# Substitutions in a minibinder against a Fibrobacteraceae thioredoxin

The surface this binder covers is a patch of aromatic and charged side chains, spread over a short helix and neighbouring loops, together with a hydrophobic stretch near the target's N terminus. The target is a thiol-disulfide isomerase/thioredoxin from Fibrobacteraceae, and the binder is a three-helix protein of 67 residues. Nothing here is measured: structures and binding effects alike are computational predictions.

Target sequence: MKFFRPQILLFGVALALGLSACSDAQYDRIPEKVEGYEGVNLFVFHTSWCGYCNAELPTLKKIYAEYSPCGLHVIGVNEDDDEKTMLEFVKAREIPYPVVYWDFKLMKKFGHPRSIPTHFLIDSTGNIQMRQIGLLNEKILRTQIEKALDVTHCRP

Starting binder: QTEEEEKIDRIQFEIYRTIRRIFSRVGPDSDAYHEAIVAVEDLFERLTSVEEYRALLRAIEAIEAAQ

The predicted pose of the binder on its target:
């Protein structure tokens, strides 16, 4: 019986280069600000094969529909193996907001999220107002969006 | 030094891309992907030279090629 397990990959990397048993609370290289985007932006790092990424799509679509009239931009950052996979995913799931393929420039701006999905809410001054790892918490996200947009409810 | 740092950043990017390809090929497992990312980032805290980063990339590429 042959198994190709991710643990074998992790073990091989650690042994080949020397095992670090140290700090498990490693920090992402996250800047304080993300520039180059107008207004309030929600960035969602994901892949097509990610279960939590797929599970939160209905919530993200709902949030996009509700808050985009008030100035929220939503941008998916896709980390699939190639752009064709990304484009097929966007089409198959009918994602209504822009999705861009992860590249070096995005890595410089956001670092590399350790887990997916990861969400960044960037306020209108470019500050990272919220970073959430794992399955989206809708209540927290809505509160932060409304704070960043300076609204009590979104009214078109 | 800025040129050296940029070379290291680009090699780190290629390391991340290679890990993503590995997990795309062996099936979805977000915990195992997360553990692999944490492991290489722990190594990034210890590595100091372009050549050490290139050696890491080659080791990960060898793992990819063995699939």
């Amino acid at each position: 019986m042959k198994f190709f397990r991710p643990q074998i990959l992790l073990f091989g990397v650690a042994l080949a280069l020397g095992l670090s048993a140290c700090s498990d609370a490693q920090y992402d290289r996250i800047p304080e600000k993300v520039e180059g985007y107008e207004g309030v932006n929600l960035f969602v790092f994901h892949t097509s094969w990610c279960g939590y990424c797929n599970a939160e799509l209905p919530t993200l679509k709902k949030i996009y529909a509700e808050y985009s009239p008030c100035g929220l931009h939503v941008i998916g950052v896709n980390e699939d193996d190639d752009e064709k996979t990304m484009l097929e995913f966007v089409k198959a799931r009918e994602i209504p907001y822009p999705v861009v393929y992860w590249d070096f420039k995005l890595m410089k701006k956001f670092g590399h999220p350790r887990s997916i999905p990861t969400h960044f809410l960037i306020d209108s001054t470019g500050n990272i107002q919220m970073r959430q790892i794992g399955l989206l918490n809708e209540k927290i996200l809505r509160t932060q969006i409304e704070k960043a947009l300076d609204v009590t409810h979104c009214r078109p | 030094q800025t040129e050296e740092e940029e070379k290291i950043d680009r090699i780190q990017f290629e390391i991340y891309r290679t890990i993503r390809r590995i997990f795309s090929r062996v099936g979805p497992d977000s915990d195992a992907y997360h553990e692999a990312i944490v492991a290489v980032e722990d190594l990034f805290e210890r590595l100091t030279s372009v050549e050490e980063y290139r050696a890491l990339l080659r080791a990960i590429e060898a793992i990819e090629a063995a699939q």

Each trial modifies the reference, the best design so far, which is initially the starting binder. Residues belong to the binder unless marked as the target's.

## Trial 1: Asp9Arg and Arg10Val

Asp9 and Arg10, on helix 1, both lie against target Phe104, and Asp9 forms a salt bridge with target Lys108. With these substitutions, predicted binding gets worse. The variant has no reliable pose. An arginine facing Lys108 could turn attraction into repulsion, though Val10 may also contribute.

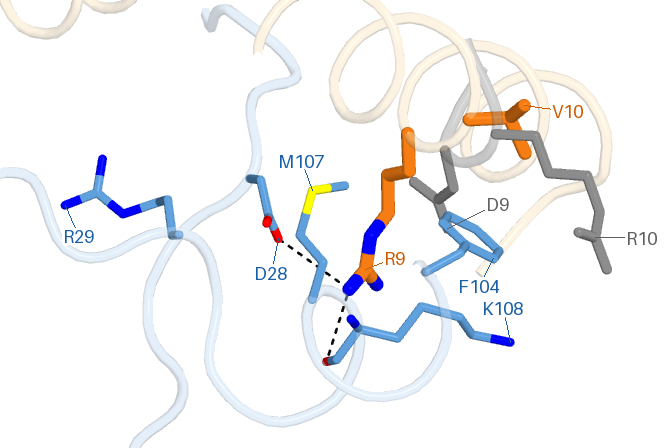
Asp9Arg and Arg10Val near target Phe104 and Lys108, with old side chains gray, new ones orange and target residues blue. Each close-up shows one of several predicted models, with close polar atoms joined by dashes; the text goes by what most predictions agree on, which may be fewer bonds.

## Trial 2: Tyr16Arg and Tyr33Trp

Tyr16 rests against target Trp102, Met107 and His112, while Tyr33, on helix 2, grazes target His112 and Arg114. The pair is predicted to be worse than the reference. Its placement is uncertain, but trading a ring for a charge in largely nonpolar surroundings is a plausible cost.

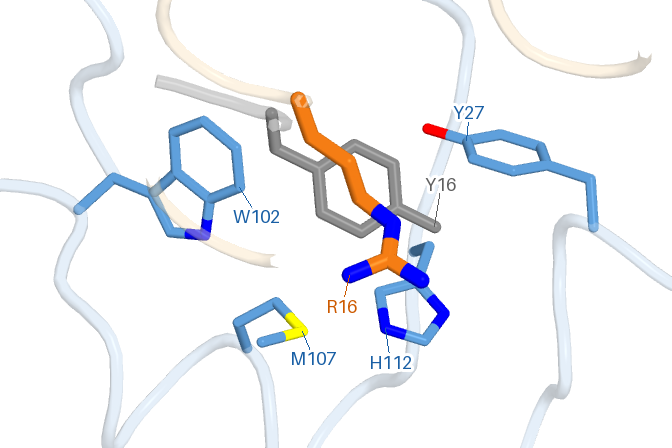
Tyr16Arg with target Tyr27, Trp102, Met107 and His112.

## Trial 3: Ile37Val and Leu56Ile

Ile37 sits against target His112 and Arg114, and Leu56, on helix 3, meets target Leu17. Predicted affinity is essentially flat. Val37 keeps both partners. Ile56 loses its contact, and a shift in pose separates the binder from target Pro6 and Leu10, suggesting that these N-terminal contacts contribute little.

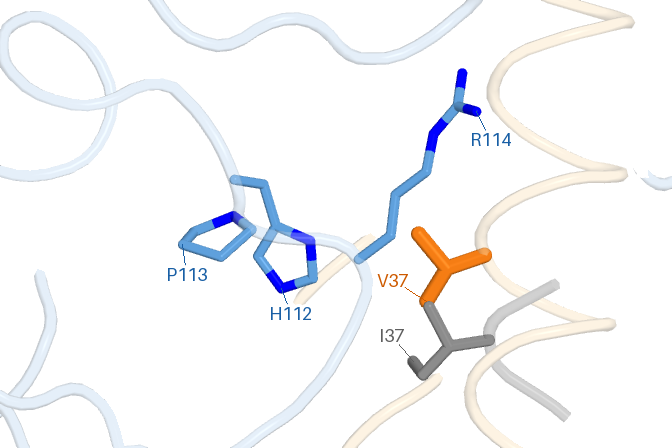
Ile37Val with target His112, Pro113 and Arg114.

## Trial 4: Phe13Leu, Ile37His, Val40Ile and Arg46Ser

Phe13 nestles among target Trp102, Asp103, Phe104 and Met107. Ile37 contacts target His112 and Arg114, Arg46 hydrogen-bonds to target Ser20, and Val40 has no consistent partner. Here, predicted binding gets much worse. No dependable pose emerges. Leucine may fill the space of the Phe13 ring poorly, but the other substitutions could share the blame.

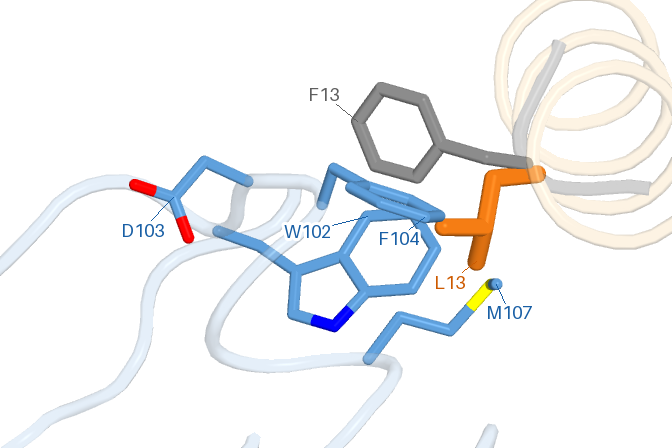
Phe13Leu overlaid on the reference pose, with target Trp102, Asp103, Phe104 and Met107.

## Trial 5: Arg10Lys, Arg17Lys, Ile37Leu and Leu56Phe

The original side chains touch, respectively, target Phe104, Trp102, the His112 and Arg114 pair, and Leu17. This set is computed to bind worse than the reference. Charge and hydrophobic character are preserved, so shape may be the problem, but without a trustworthy pose the cause cannot be located.

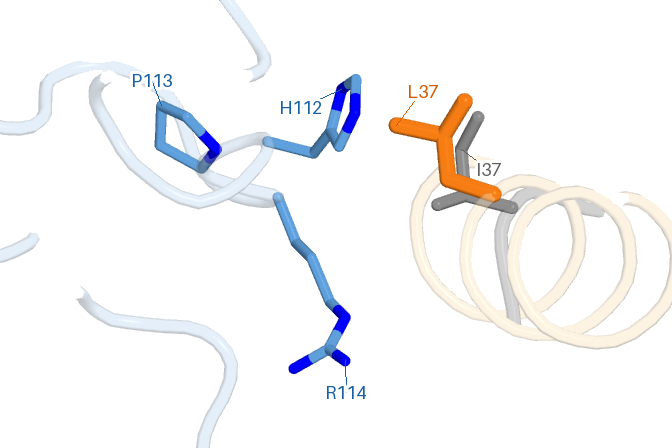
Ile37Leu with target His112, Pro113 and Arg114.

## Trial 6: Arg17Lys

Arg17 lies against the indole of target Trp102. With lysine, expected affinity is about unchanged. Lys17 only brushes the ring, and the shifted binder gains a hydrogen bond from Gln12 to target Arg29 while releasing target Pro6 and Leu10. This substitution alone does not account for trial 5.

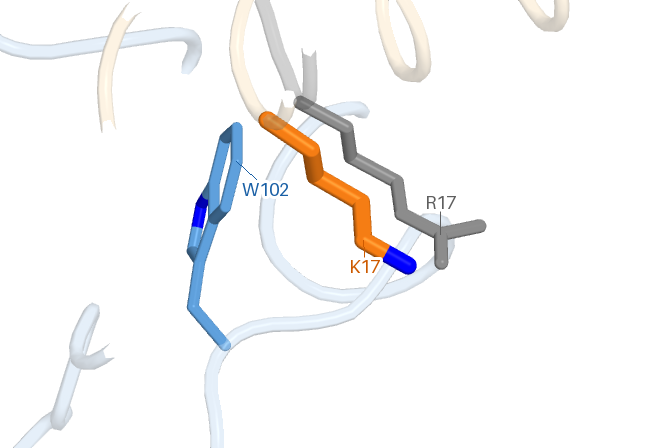
Arg17Lys beside target Trp102.

## Trial 7: Arg20Trp, Phe23Tyr, Ala32Lys and Asp42Lys

Arg20 contacts target Glu79 and Trp102. Phe23 meets target Leu9, Ala32 meets target Pro6, and Asp42 skims target Ser23. Predicted binding stays about where it was.

Trp20 hydrogen-bonds to the backbone of target Glu79 and reaches target Ile116, while the other new residues find no lasting partners. As the pose adjusts, Arg17 bonds to the target Trp102 backbone, Asp29 replaces His34 in bonding to target Ser115, and Tyr16 leaves Trp102. Gains and losses appear to cancel.

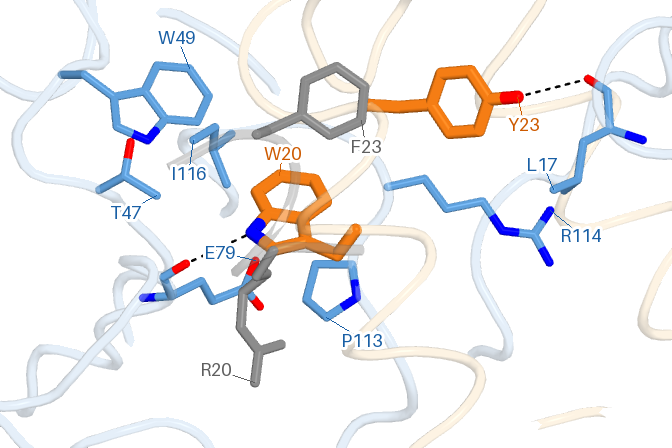
Arg20Trp and Phe23Tyr with target Trp49, Glu79, Arg114 and Ile116.

## Trial 8: Phe13Tyr, Tyr33Arg, Ala39Val and Ile63Arg

Phe13 occupies the patch between target Trp102 and Met107, and Tyr33 lightly touches target His112 and Arg114. Ile63 meets target Leu9, and Ala39 has no regular contact. The variant is predicted to be far worse than the reference. It cannot be placed with confidence. The Tyr13 hydroxyl may be hard to accommodate, or Arg33 may repel target Arg114.

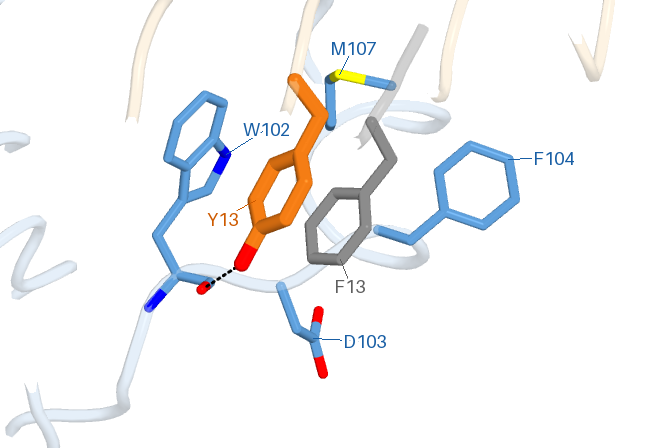
Phe13Tyr with target Trp102, Asp103, Phe104 and Met107.

## Trial 9: Ile37Val

This trial isolates the shortening of Ile37, which leans on target His112 and Arg114. Computed affinity is roughly level. As in trial 3, valine holds both partners while the binder slips off target Pro6 and Leu10. The extra carbon of isoleucine seems dispensable.

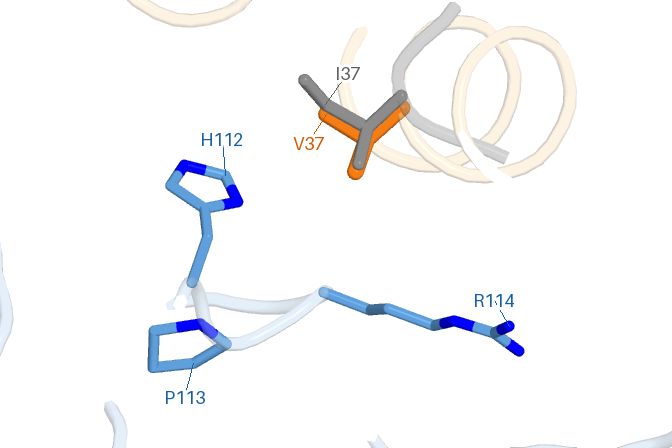
Ile37Val beside target His112, Pro113 and Arg114.

## Trial 10: Tyr33Lys, His34Tyr, Glu35Ser and Glu41Arg

On helix 2, Tyr33 grazes target His112 and Arg114, while His34 contacts Arg114 and hydrogen-bonds to target Ser115. Glu35 touches target Leu10, and Glu41 forms a salt bridge with target Arg114. For this combination, predicted binding gets much worse. There is no credible pose. Removing acids and adding bases around Arg114 probably causes repulsion, and the His34 hydrogen bond may be lost too.

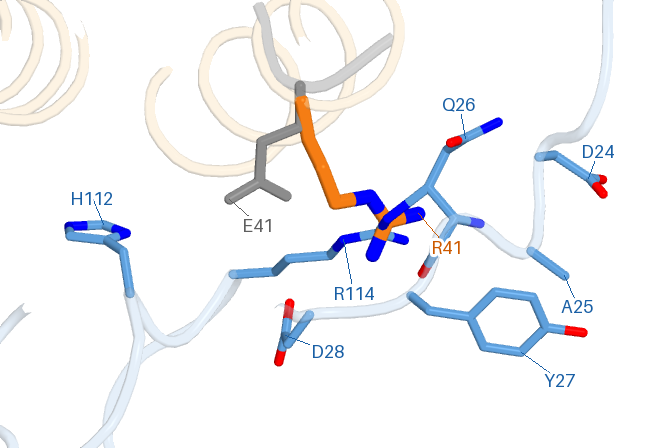
Glu41Arg overlaid on the reference pose, with target Asp24, Tyr27, His112 and Arg114.

## Trial 11: Asp9Met, Arg10Trp, Asp29Ile and Asp42Leu

Asp9 and Arg10 flank target Phe104, with Asp9 paired to target Lys108. Asp29, in a loop, just reaches target Trp49, and Asp42 just reaches target Ser23. The modelled result is about equivalent to the reference.

Met9 and Trp10 both retain Phe104, Met9 lies along Lys108, and Leu42 finds target Leu19. The shifted pose loses the His34 bond to target Ser115. Nonpolar contact may compensate, so the salt bridge at position 9 looks replaceable.

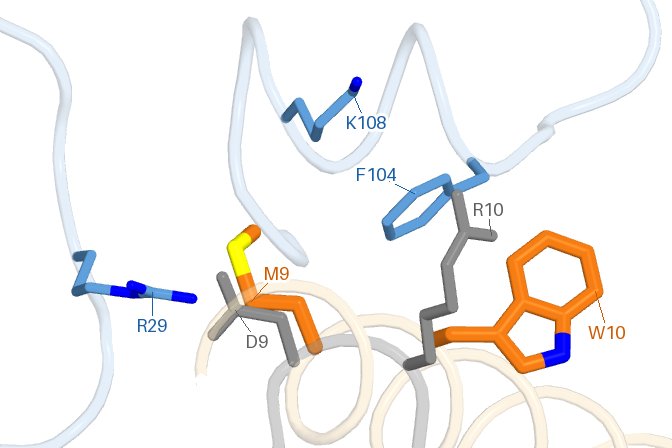
Asp9Met and Arg10Trp with target Arg29, Phe104 and Lys108.

## Trial 12: Gln1Glu, Asp9Glu, Ala32Glu and Glu35Asp

Gln1 has no stable partner, Asp9 contacts target Phe104 and Lys108, and Ala32 and Glu35 touch target Pro6 and Leu10, respectively. Predicted affinity hardly moves. Glu9 preserves the aspartate's interactions, and Glu1 adds a salt bridge to Lys108. Glu32 moves to target Gln7, while Asp35 disengages. An ion pair from a chain end, probably mobile and solvated, may be worth little.

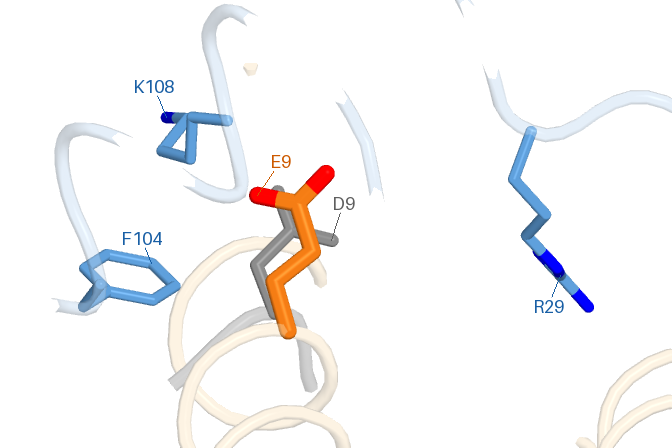
Asp9Glu with target Arg29, Phe104 and Lys108.

## Trial 13: Gln12Glu and Arg46Gln

Gln12 is in marginal contact with target Arg29, and Arg46 hydrogen-bonds to target Ser20. Binding is predicted to stay much as it was. Glu12 forms no salt bridge with Arg29, and Gln46 lets go of Ser20, suggesting that this hydrogen bond is peripheral.

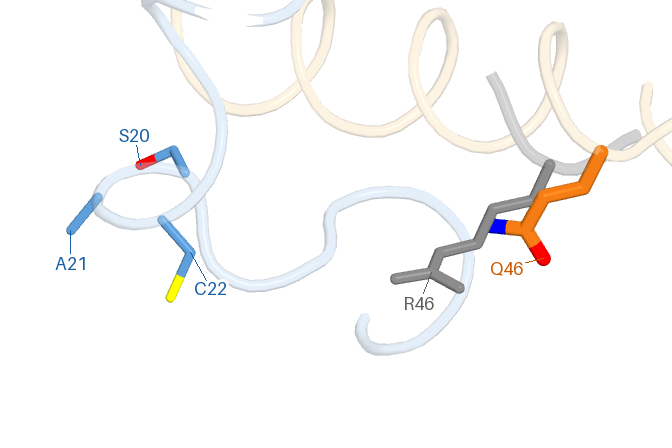
Arg46Gln with target Ser20, Ala21 and Cys22.

## Trial 14: Arg10Val, Phe13Tyr, Arg20His and Glu35Asp

Arg10 and Phe13 share target Phe104, Phe13 and Arg20 share target Trp102, and Glu35 touches target Leu10. Against the reference, the prediction is far worse. No pose is well defined. Val10 and Tyr13 each appeared in earlier unfavorable combinations, making both suspects, though neither is isolated.

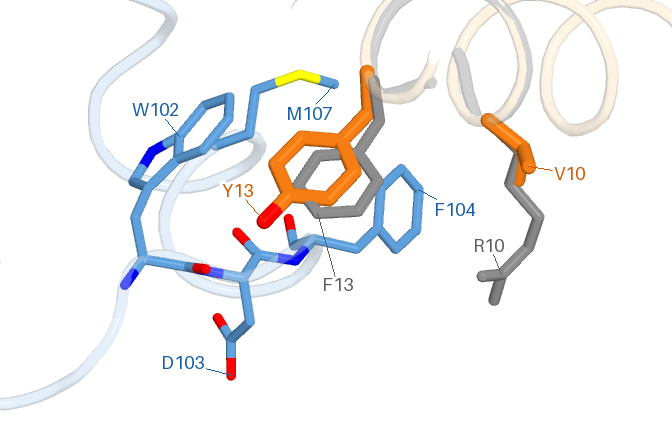
Phe13Tyr and Arg10Val overlaid on the reference pose, with target Trp102, Phe104 and Met107.

## Trial 15: Arg20Lys, Arg21Lys, Asp29Val and Ile63Leu

Arg20 lies against target Glu79 and Trp102, and Arg21 against target Asp81. Asp29 brushes target Trp49, and Ile63 meets target Leu9. Predicted affinity goes up, and this variant becomes the reference.

Lys20 keeps its neighbours and adds a salt bridge to Glu79 and a hydrogen bond to target His112. In the shifted pose, Lys21 stays on Asp81, Val29 is free of the target, and Leu63 moves to target Pro6. The compact lysine amine may fit between Glu79 and His112 better than a guanidinium, but the gain belongs to the whole set.

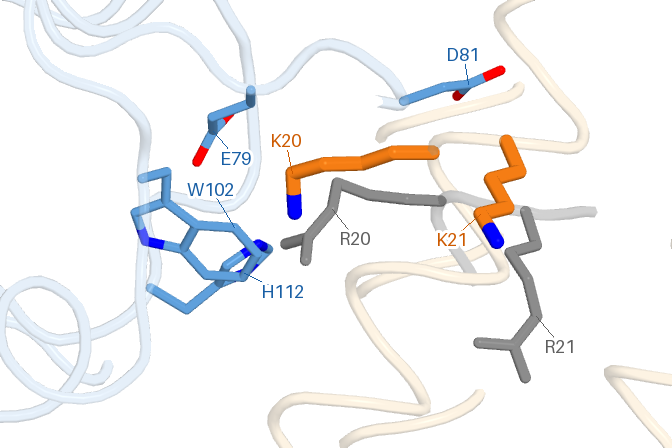
Arg20Lys and Arg21Lys with target Glu79, Asp81, Trp102 and His112.

## Trial 16: Phe13Ala

In the new reference, Phe13 still contacts target Trp102, Asp103, Phe104 and Met107. With alanine, predicted binding gets much worse. The complex has no dependable pose. This single substitution points directly to Phe13 as an anchor, presumably because a methyl group cannot cover the hydrophobic surface that the ring does.

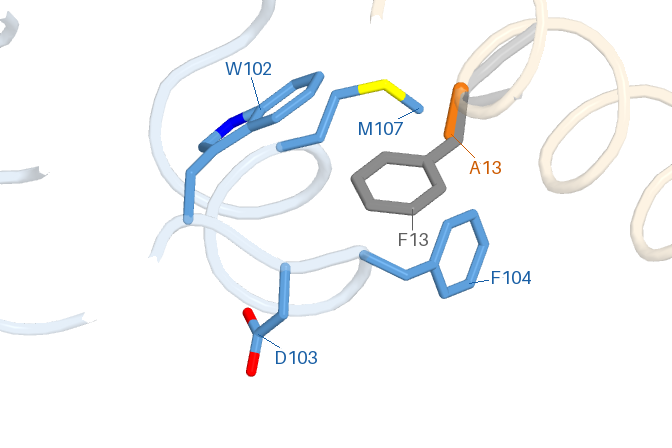
Phe13Ala overlaid on the reference pose, with target Trp102, Asp103, Phe104 and Met107.

## Trial 17: Glu41Asp

Glu41 now lies against target Arg29 and Arg114, forming a salt bridge with the latter. Aspartate is predicted to be better than the reference and is carried forward. Asp41 only grazes target Tyr27 and Arg114, while Tyr33 gains contact with target Ile116. The contacts do not readily explain the improvement, although the shorter acid might ease crowding while keeping negative charge near Arg114.

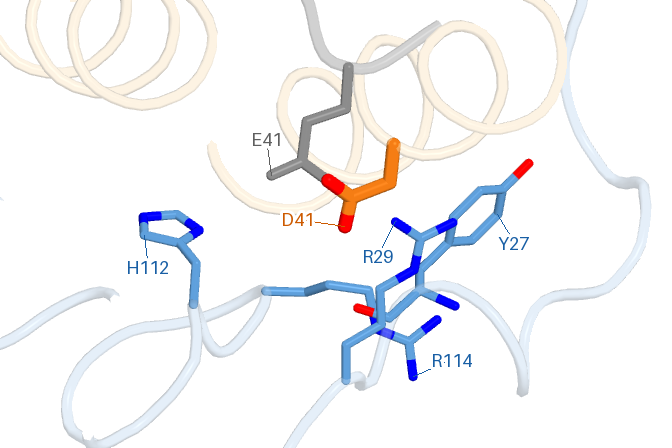
Glu41Asp with target Tyr27, Arg29, His112 and Arg114.

## Trial 18: Gln12Ala and Ala32Leu

In this reference, Gln12 has no persistent contact and Ala32 skims target Leu10. Expected affinity rises, and both substitutions are kept.

The pose shifts and Ala12 settles against target Tyr27, as do Tyr16 and Asp9, the latter also hydrogen-bonding to it. Tyr33 leaves target Ile116, and Leu32 has no steady partner. The small alanine probably makes room for the Tyr27 ring, though a contribution from Leu32 cannot be excluded.

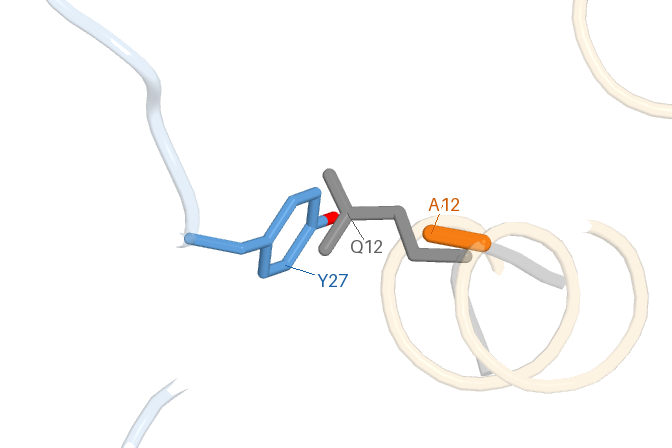
Gln12Ala beside target Tyr27.

## Trial 19: Phe13Pro

Phe13 remains in its patch of target Trp102, Asp103, Phe104 and Met107. With proline, binding is predicted to get much worse. No reliable pose remains. Proline removes the aromatic ring and, lacking a backbone NH, probably distorts helix 1 as well.

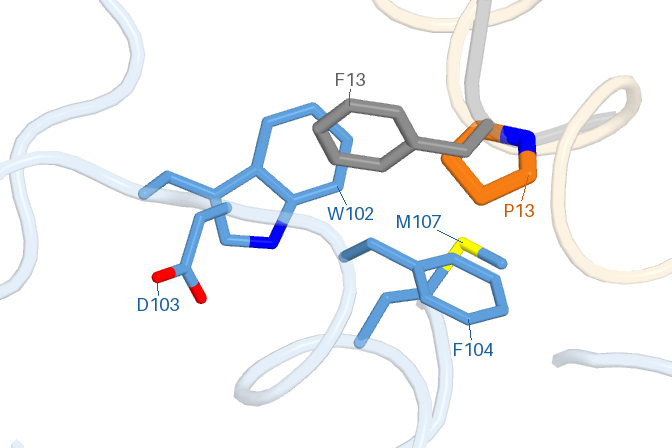
Phe13Pro overlaid on the reference pose, with target Trp102, Asp103, Phe104 and Met107.

## The final design and what the target favors

The best design comes from trial 18 and carries Gln12Ala, Arg20Lys, Arg21Lys, Asp29Val, Ala32Leu, Glu41Asp and Ile63Leu. It is predicted to bind far better than the starting binder, with a confidently modelled interface.

Final binder: QTEEEEKIDRIAFEIYRTIKKIFSRVGPVSDLYHEAIVAVDDLFERLTSVEEYRALLRAIEALEAAQ

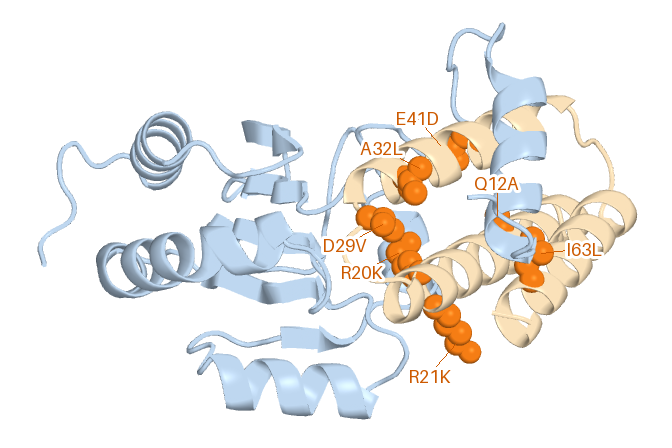
The final complex, with the target pale blue, the binder pale orange and side chains that differ from the start as orange spheres.

The predictions favor an interface built on helix 1, with phenylalanine at position 13 against target Trp102, Phe104 and Met107. Around it, they favor a small residue at 12 and tyrosine at 16, both against target Tyr27. Position 9 suits an acid facing target Lys108, although methionine is tolerated in combination. Lysines at 20 and 21 suit target Glu79 and Asp81, with the caveat that they arrived with other substitutions.

Helix 2 engages the target's loop from His112 to Ser115. The models favor hydrogen bonding from His34, isoleucine or valine at 37, and aspartate at 41, which forms a salt bridge with target Arg114 in the final complex. Contacts with the target's hydrophobic N-terminal stretch come and go with little apparent effect.

Above all, the predictions argue against replacing Phe13. Less directly, they discourage valine at 10, arginine at 16, and positive charge at 9, 33 or 41, near the target's own basic side chains.